# A nanobody against a helical face of a Deinococcus protein

The surface this nanobody covered was mostly helix, with a short loop at one edge, and it mixed acidic side chains with nonpolar ones. It belonged to a DUF5753 domain-containing protein from Deinococcus, of which this sequence may be a single domain.

Target: MGWRIFATAEIRDSHATLYLTPQQTVCLRAKAGEALLLDRAYATVEDAIMDAAVQPQLPQPLYDALLDAVERRSHAEAEELRWTPQWPDDS

Starting nanobody: EVQLVESGGGLVQPGGSLRLSCVGSGRIEDANFLGWYRQAPGQEPEFLARIGWDGDLKYADSVKGRFTISRDLAKSTVYLQMDYLKPEDTAVYYCNAVDIRSRENAWGQGTQVTVSS

Every structure and every effect on binding was computed, and none was measured. Residues are numbered sequentially along each chain, rather than by an antibody scheme. Each variant was built from, and compared with, the best design so far, called the parent.

## 1. Positions 33, 56 and 58

We began with tyrosine in place of Phe33 and arginine in place of both Asp56 and Lys58. Phe33, in CDR1, rested on the target's Glu46 and Met50. In CDR2, Asp56 lay near the like-charged Glu46, and Lys58 formed a salt bridge to the target's Asp47.

The variant ranked lower, and the parent stayed. No reliable pose emerged, so the contacts could not explain the loss.

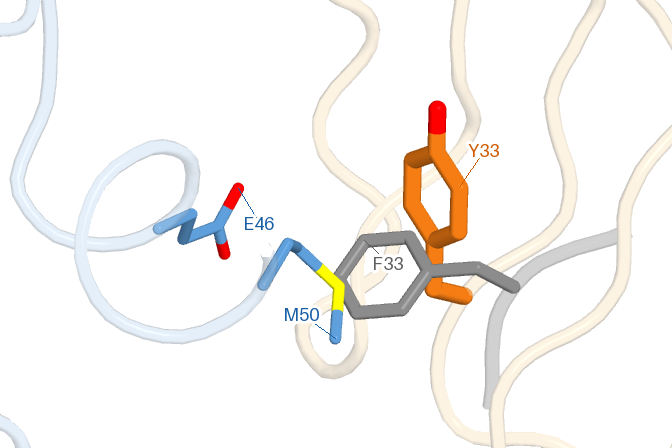
Tyrosine in place of Phe33 beside Glu46 and Met50, with the old side chain gray, the new one orange and target residues blue. Throughout, dashed lines are the polar contacts of just the one model drawn; the discussion ignores those that don't recur across predictions.

## 2. Position 58

Next came arginine in place of Lys58 alone, at the salt bridge to the target's Asp47.

The ranking was essentially unchanged, and lysine was kept. Arginine made the same bridge, suggesting that either positive side chain could serve.

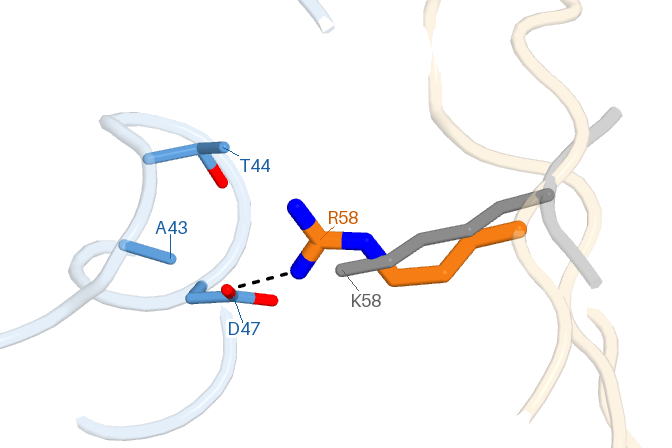
Arginine in place of Lys58, with the target's Ala43, Thr44 and Asp47.

## 3. Position 98

In CDR3, this variant had leucine in place of Val98, which only grazed the target's Met50 and Ala53.

The calculation favored it, and it became the parent. Leucine packed against both residues, and the binder's Arg50 now leaned on Met50 too. The extra carbon probably let leucine reach nonpolar surface that valine left poorly covered.

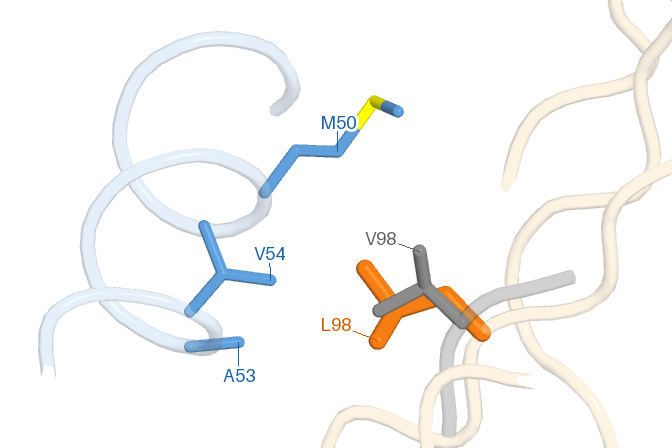
Leucine in place of Val98, with the target's Met50, Ala53 and Val54.

## 4. Positions 98, 100 and 101

Here we had alanine in place of Leu98, tryptophan in place of Ile100 and lysine in place of Arg101. Leu98 covered the target's Met50 and Ala53. Ile100 packed on Ile49 and Leu67, with a backbone hydrogen bond to Tyr63. Arg101 lay against Leu67 and paired with Asp68 and Glu71.

By the model, this variant was far less likely to bind, and it was dropped. Its placement was uncertain. Lost packing at 98, crowding at 100 and shorter reach at 101 were all possible causes.

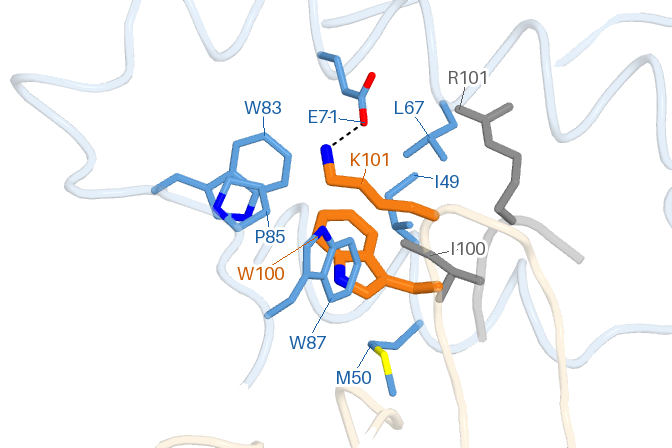
Tryptophan in place of Ile100 and lysine in place of Arg101, with target residues including Ile49, Leu67 and Glu71.

## 5. Position 33

This variant put tryptophan in place of Phe33, the ring lying on the target's Glu46 and Met50.

It ranked worse, so phenylalanine remained. Tryptophan touched the same residues, but the binder's Arg50 lost its packing on Met50. The larger ring may have crowded that neighbor.

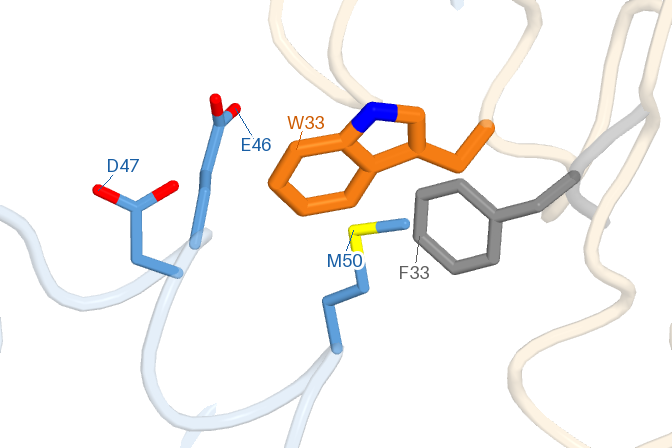
Tryptophan in place of Phe33, with the target's Glu46, Asp47 and Met50.

## 6. Position 103

Then came tyrosine in place of Arg103. This CDR3 arginine hydrogen-bonded to the target's backbone at Ala52, Ala53, Gln55 and Leu58, and also to Gln60, while packing on Ala53 and Tyr63.

The replacement was expected to reduce affinity greatly and was discarded. There was no dependable pose. Arginine's guanidinium group donates hydrogen bonds in several directions, which a tyrosine hydroxyl presumably could not match.

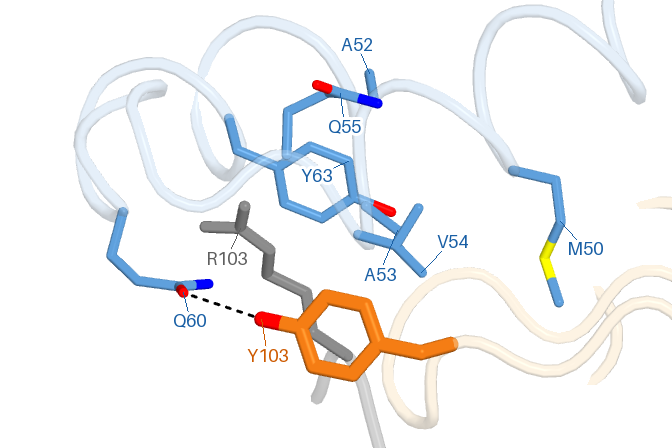
Tyrosine in place of Arg103, with target residues including Ala52, Ala53, Gln55, Gln60 and Tyr63.

## 7. Positions 50, 58 and 100

This variant combined lysine in place of Arg50, tyrosine in place of Lys58 and phenylalanine in place of Ile100. Arg50, in CDR2, bridged the target's Glu46 and Asp47 and touched Met50. Lys58 paired with Asp47, and Ile100 met Ile49, Leu67 and Tyr63.

The calculation disfavored it, and the parent stood. Lys50 kept the salt bridges but left Met50, and Tyr58 found no steady partner. Phe100 added packing on Glu46 and Met50, while the binder's Phe33 lost Glu46, and its Trp53 lost Ile49 and a hydrogen bond to Glu46. These losses seemed to outweigh the broader packing.

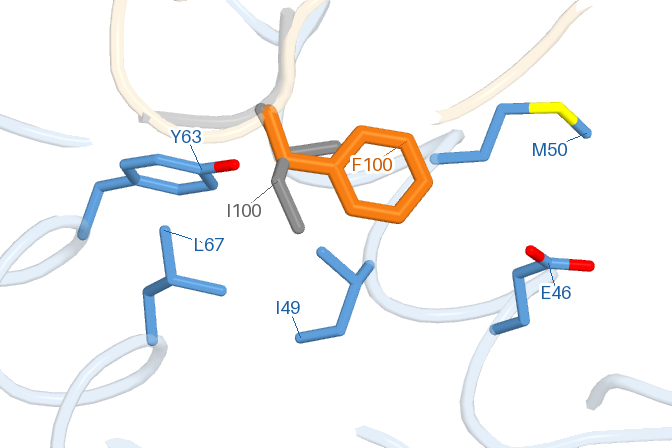
Phenylalanine in place of Ile100, with the target's Glu46, Ile49, Met50, Tyr63 and Leu67.

## 8. Positions 52 and 56

In CDR2, we had serine in place of both Gly52, which brushed the target's Glu46, and Asp56, whose negative charge sat near it.

The variant ranked about level with the parent, which was retained. Ser56 made no lasting contact. Ser52 hydrogen-bonded to Glu46 and the binder's Arg50 packed against it, but Trp53 gave up its hydrogen bonds to Glu46 and its contact with the target's Val45. Gains and losses apparently cancelled.

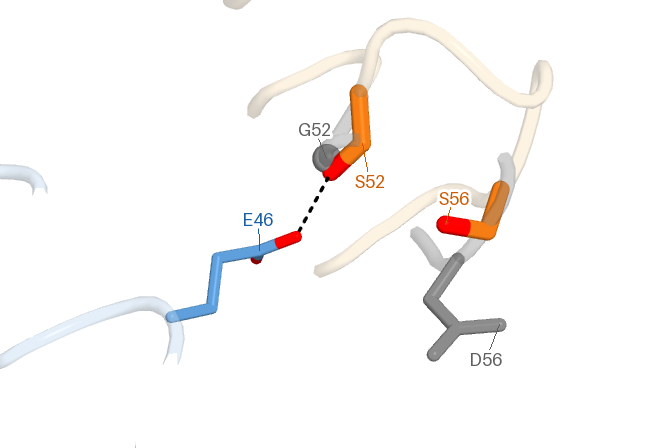
Serine in place of Gly52 and Asp56, with the target's Glu46.

## 9. Position 103

Next was lysine in place of Arg103, the residue bonded to the target's backbone where helix gave way to loop.

It ranked far lower and was set aside. The model could not place it with confidence. Since lysine kept the positive charge, arginine's flat shape and spread of donors probably mattered beyond charge alone.

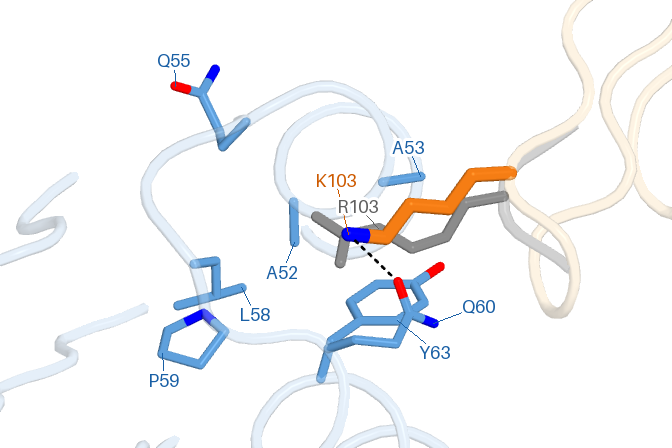
Lysine in place of Arg103, with target residues including Ala52, Ala53, Gln55, Leu58 and Gln60.

## 10. Position 103

This variant had asparagine in place of Arg103, at the same backbone site beside the target's Tyr63.

Binding became much less likely, by the model, and arginine stayed. No convincing pose was found. Asparagine can donate hydrogen bonds, but was probably too short to span the site.

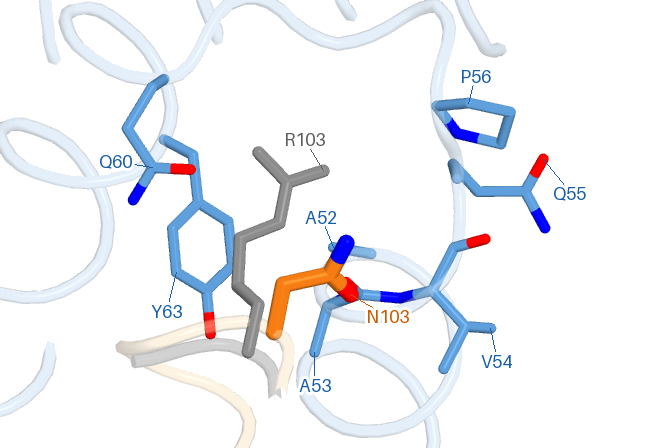
Asparagine in place of Arg103, laid onto the parent's pose, with target residues including Ala52, Ala53, Gln55 and Tyr63.

## 11. Positions 33, 100 and 103

Here came leucine in place of Phe33, phenylalanine in place of Ile100 and proline in place of Arg103. The old residues contacted, respectively, the target's Glu46 and Met50, its Ile49, Leu67 and Tyr63, and its backbone site.

The combination was strongly disfavored by the calculation and went no further. Its pose was unresolved. Proline donates no hydrogen bonds, making position 103 a likely culprit, though the others may have contributed.

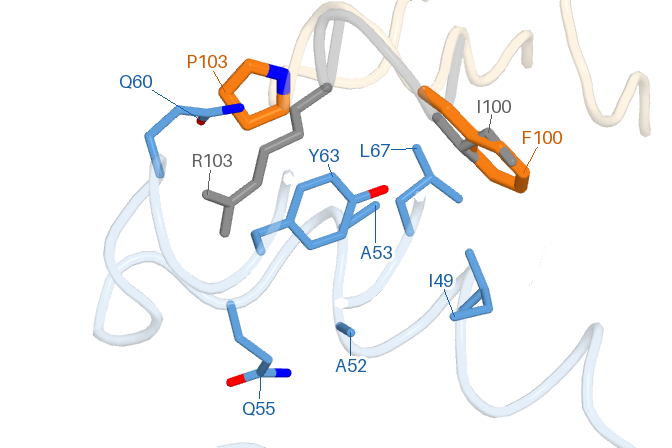
Proline in place of Arg103 and phenylalanine in place of Ile100, laid onto the parent's pose, with target residues including Ile49, Ala53, Tyr63 and Leu67.

## 12. Positions 100 and 103

This variant carried tyrosine in place of Ile100, which packed on the target's Ile49 and Leu67, and glutamine in place of Arg103, which held the target's backbone.

It ranked much worse, leaving the parent unchanged. Again no pose could be trusted. Glutamine's shorter, neutral side chain plausibly could not replace arginine's bonds, and tyrosine's effect could not be separated out.

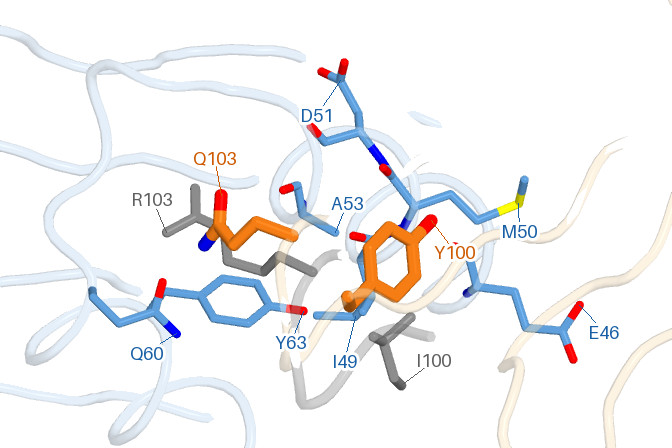
Glutamine in place of Arg103 and tyrosine in place of Ile100, laid onto the parent's pose, with target residues including Ile49, Ala53, Gln60 and Tyr63.

## 13. Positions 33, 52 and 100

Next we had tyrosine in place of Phe33, serine in place of Gly52 and leucine in place of Ile100. Phe33 lay on the target's Glu46 and Met50, Gly52 skimmed Glu46, and Ile100 met Ile49, Leu67 and Tyr63.

Together they were expected to enhance affinity, and all were carried into a new parent. Tyr33 kept its packing and added a hydrogen bond to Glu46. Leu100 kept isoleucine's contacts and also reached Met50. Ser52 hardly touched Glu46, and the binder's Trp53 lost its bonds to Glu46 and its contact with Val45.

The added hydrogen bond and packing may explain the gain, but no replacement was isolated. Tyr33 had also appeared in the lower-ranking first variant, so its company evidently mattered.

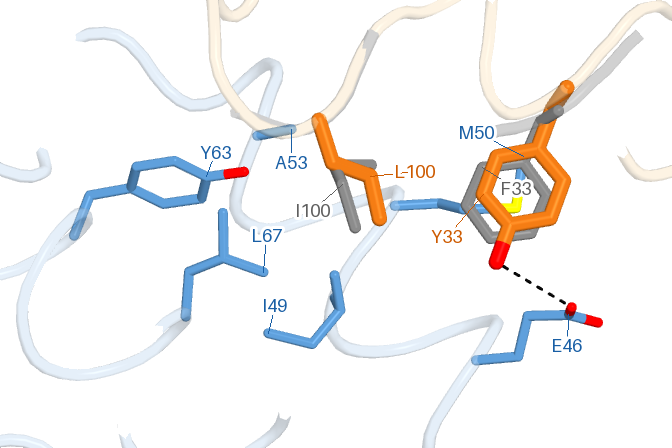
Leucine in place of Ile100 and tyrosine in place of Phe33, with target residues including Glu46, Ile49, Met50 and Leu67.

## 14. Position 33

Then came serine in place of Tyr33, which bonded to the target's Glu46 and packed on it and Met50.

The variant ranked far below the parent and was rejected. It had no well-defined pose. Serine kept a hydroxyl, but probably lacked both the reach to Glu46 and the surface to cover Met50.

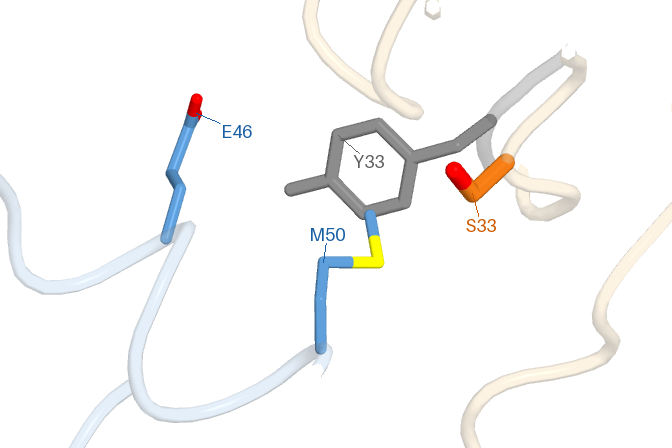
Serine in place of Tyr33, with the target's Glu46 and Met50.

## 15. Positions 98, 100 and 105

This variant had glutamate in place of Leu98, phenylalanine in place of Leu100 and aspartate in place of Asn105. The leucines covered the target's Ile49, Met50, Ala53 and Leu67, and Asn105, in CDR3, rested on Val54.

The model made it far less likely to bind, so the parent remained. No firm pose resulted. New negative charges on nonpolar surface, facing an acidic target, were a plausible cause, as was the larger ring at 100.

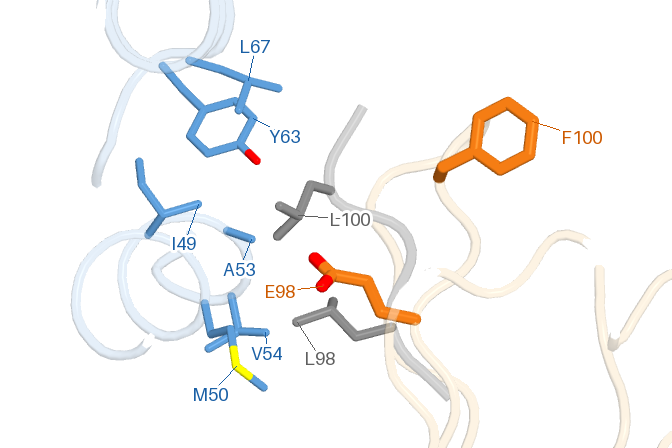
Phenylalanine in place of Leu100 and glutamate in place of Leu98, laid onto the parent's pose, with target residues including Ile49, Met50, Ala53 and Leu67.

## 16. Positions 33, 100 and 105

Here we had histidine in place of Tyr33, isoleucine in place of Leu100 and tyrosine in place of Asn105. The old residues touched, respectively, the target's Glu46 and Met50, its Ile49, Met50, Leu67 and Tyr63, and its Val54.

A large reduction in affinity was expected, and none was kept. The pose was uncertain. Isoleucine had served in earlier parents, so suspicion fell more on the smaller ring at 33 or the added bulk at 105.

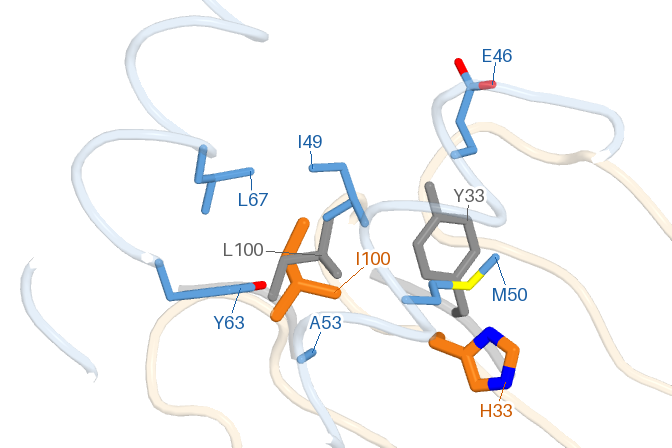
Isoleucine in place of Leu100 and histidine in place of Tyr33, with target residues including Glu46, Ile49, Met50 and Leu67.

## 17. Positions 100 and 103

This variant paired glycine in place of Leu100, which covered the target's Ile49, Met50 and Leu67, with lysine in place of Arg103 at the backbone site.

The calculation strongly disfavored it, and the parent held. No credible pose appeared. Lysine alone had caused a large drop earlier, and removing leucine's side chain presumably cost packing too.

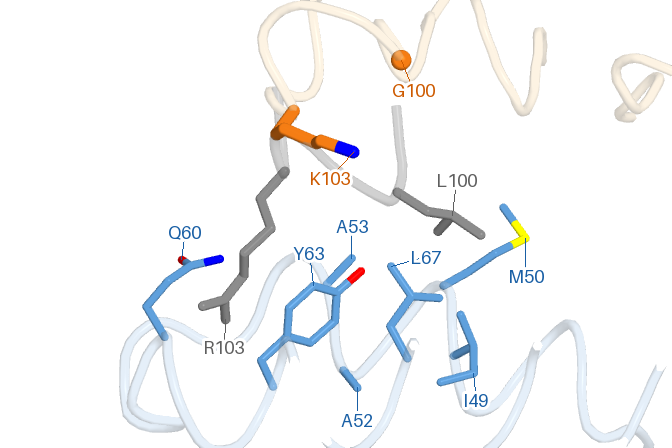
Lysine in place of Arg103 and glycine in place of Leu100, laid onto the parent's pose, with target residues including Ile49, Met50, Ala53 and Tyr63.

## 18. Positions 31 and 32

In CDR1 came tyrosine in place of Ala31 and aspartate in place of Asn32. Neither old residue had a steady contact with the target.

The variant ranked higher and became the parent. The new residues made no steady contact either, so the interface did not explain the gain. An effect on the loop carrying Tyr33 was conceivable, but speculative.

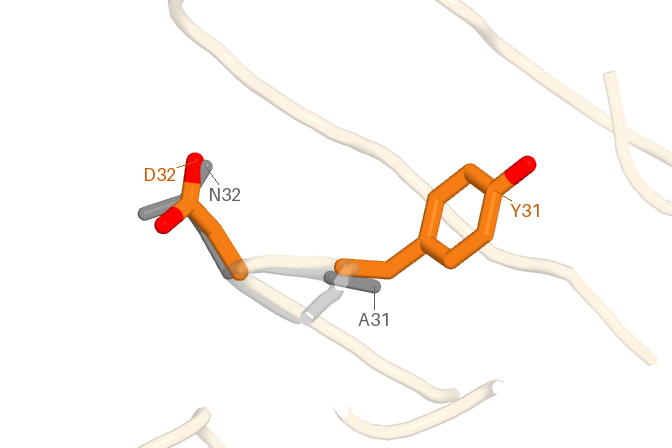
Aspartate in place of Asn32 and tyrosine in place of Ala31, with no target residue close enough to draw.

## 19. Positions 50, 103 and 105

This variant had tyrosine in place of Arg50, methionine in place of Arg103 and isoleucine in place of Asn105. Arg50 bridged the target's Glu46 and Asp47 and touched Met50, Arg103 held the backbone site, and Asn105 lay on Val54.

It ranked far worse and was not adopted. The model offered no secure pose. Losing both the salt bridges and the backbone hydrogen bonds was the likely reason, though the replacements could not be judged separately.

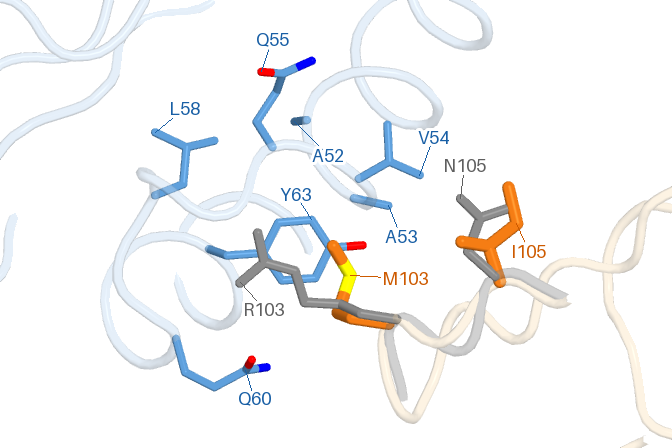
Methionine in place of Arg103 and isoleucine in place of Asn105, laid onto the parent's pose, with target residues including Ala53, Val54, Gln55 and Tyr63.

## The resulting design

Variant 18 was the best overall. It ranked far higher than the start, with a confidently predicted interface, and differed from it by Tyr31, Asp32, Tyr33, Ser52, Leu98 and Leu100.

Final nanobody: EVQLVESGGGLVQPGGSLRLSCVGSGRIEDYDYLGWYRQAPGQEPEFLARISWDGDLKYADSVKGRFTISRDLAKSTVYLQMDYLKPEDTAVYYCNALDLRSRENAWGQGTQVTVSS

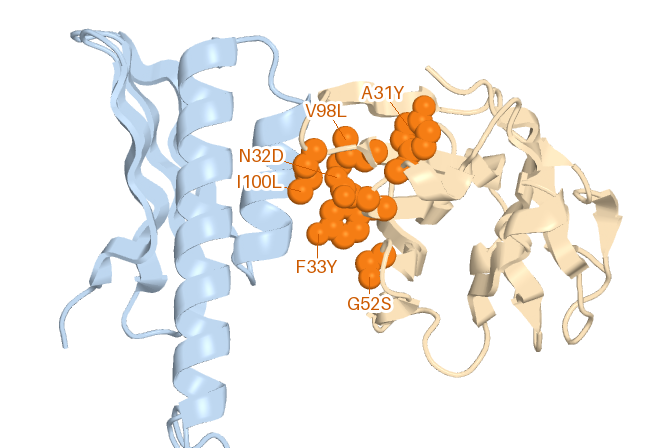
The final complex, with the target pale blue, the binder pale orange and the side chains that differ from the start as orange spheres.

## What this target wanted

Above all, the predictions favored arginine at binder position 103, bonded to the target's backbone at Ala52, Ala53, Gln55 and Leu58. Every variant without it ranked far lower, even with lysine.

Over the target's Ile49, Met50 and Leu67, they favored medium-sized aliphatic side chains, with leucine at 98 and leucine or isoleucine at 100. At 33 they favored a six-membered aromatic ring on Glu46 and Met50, with tyrosine adding a hydrogen bond. Tryptophan and especially serine fared worse there.

The favored designs also met the target's acids with positive charges: Arg50 at Glu46 and Asp47, lysine or arginine at 58 beside Asp47, and Arg101 at Asp68 and Glu71. Asn105 stayed against Val54.

More tentatively, since these replacements came only in combinations, the predictions argued against aromatic rings at 100, tiny side chains at 98 or 100, acids at 98 or 105, and giving up the salt bridges at 50 or 58.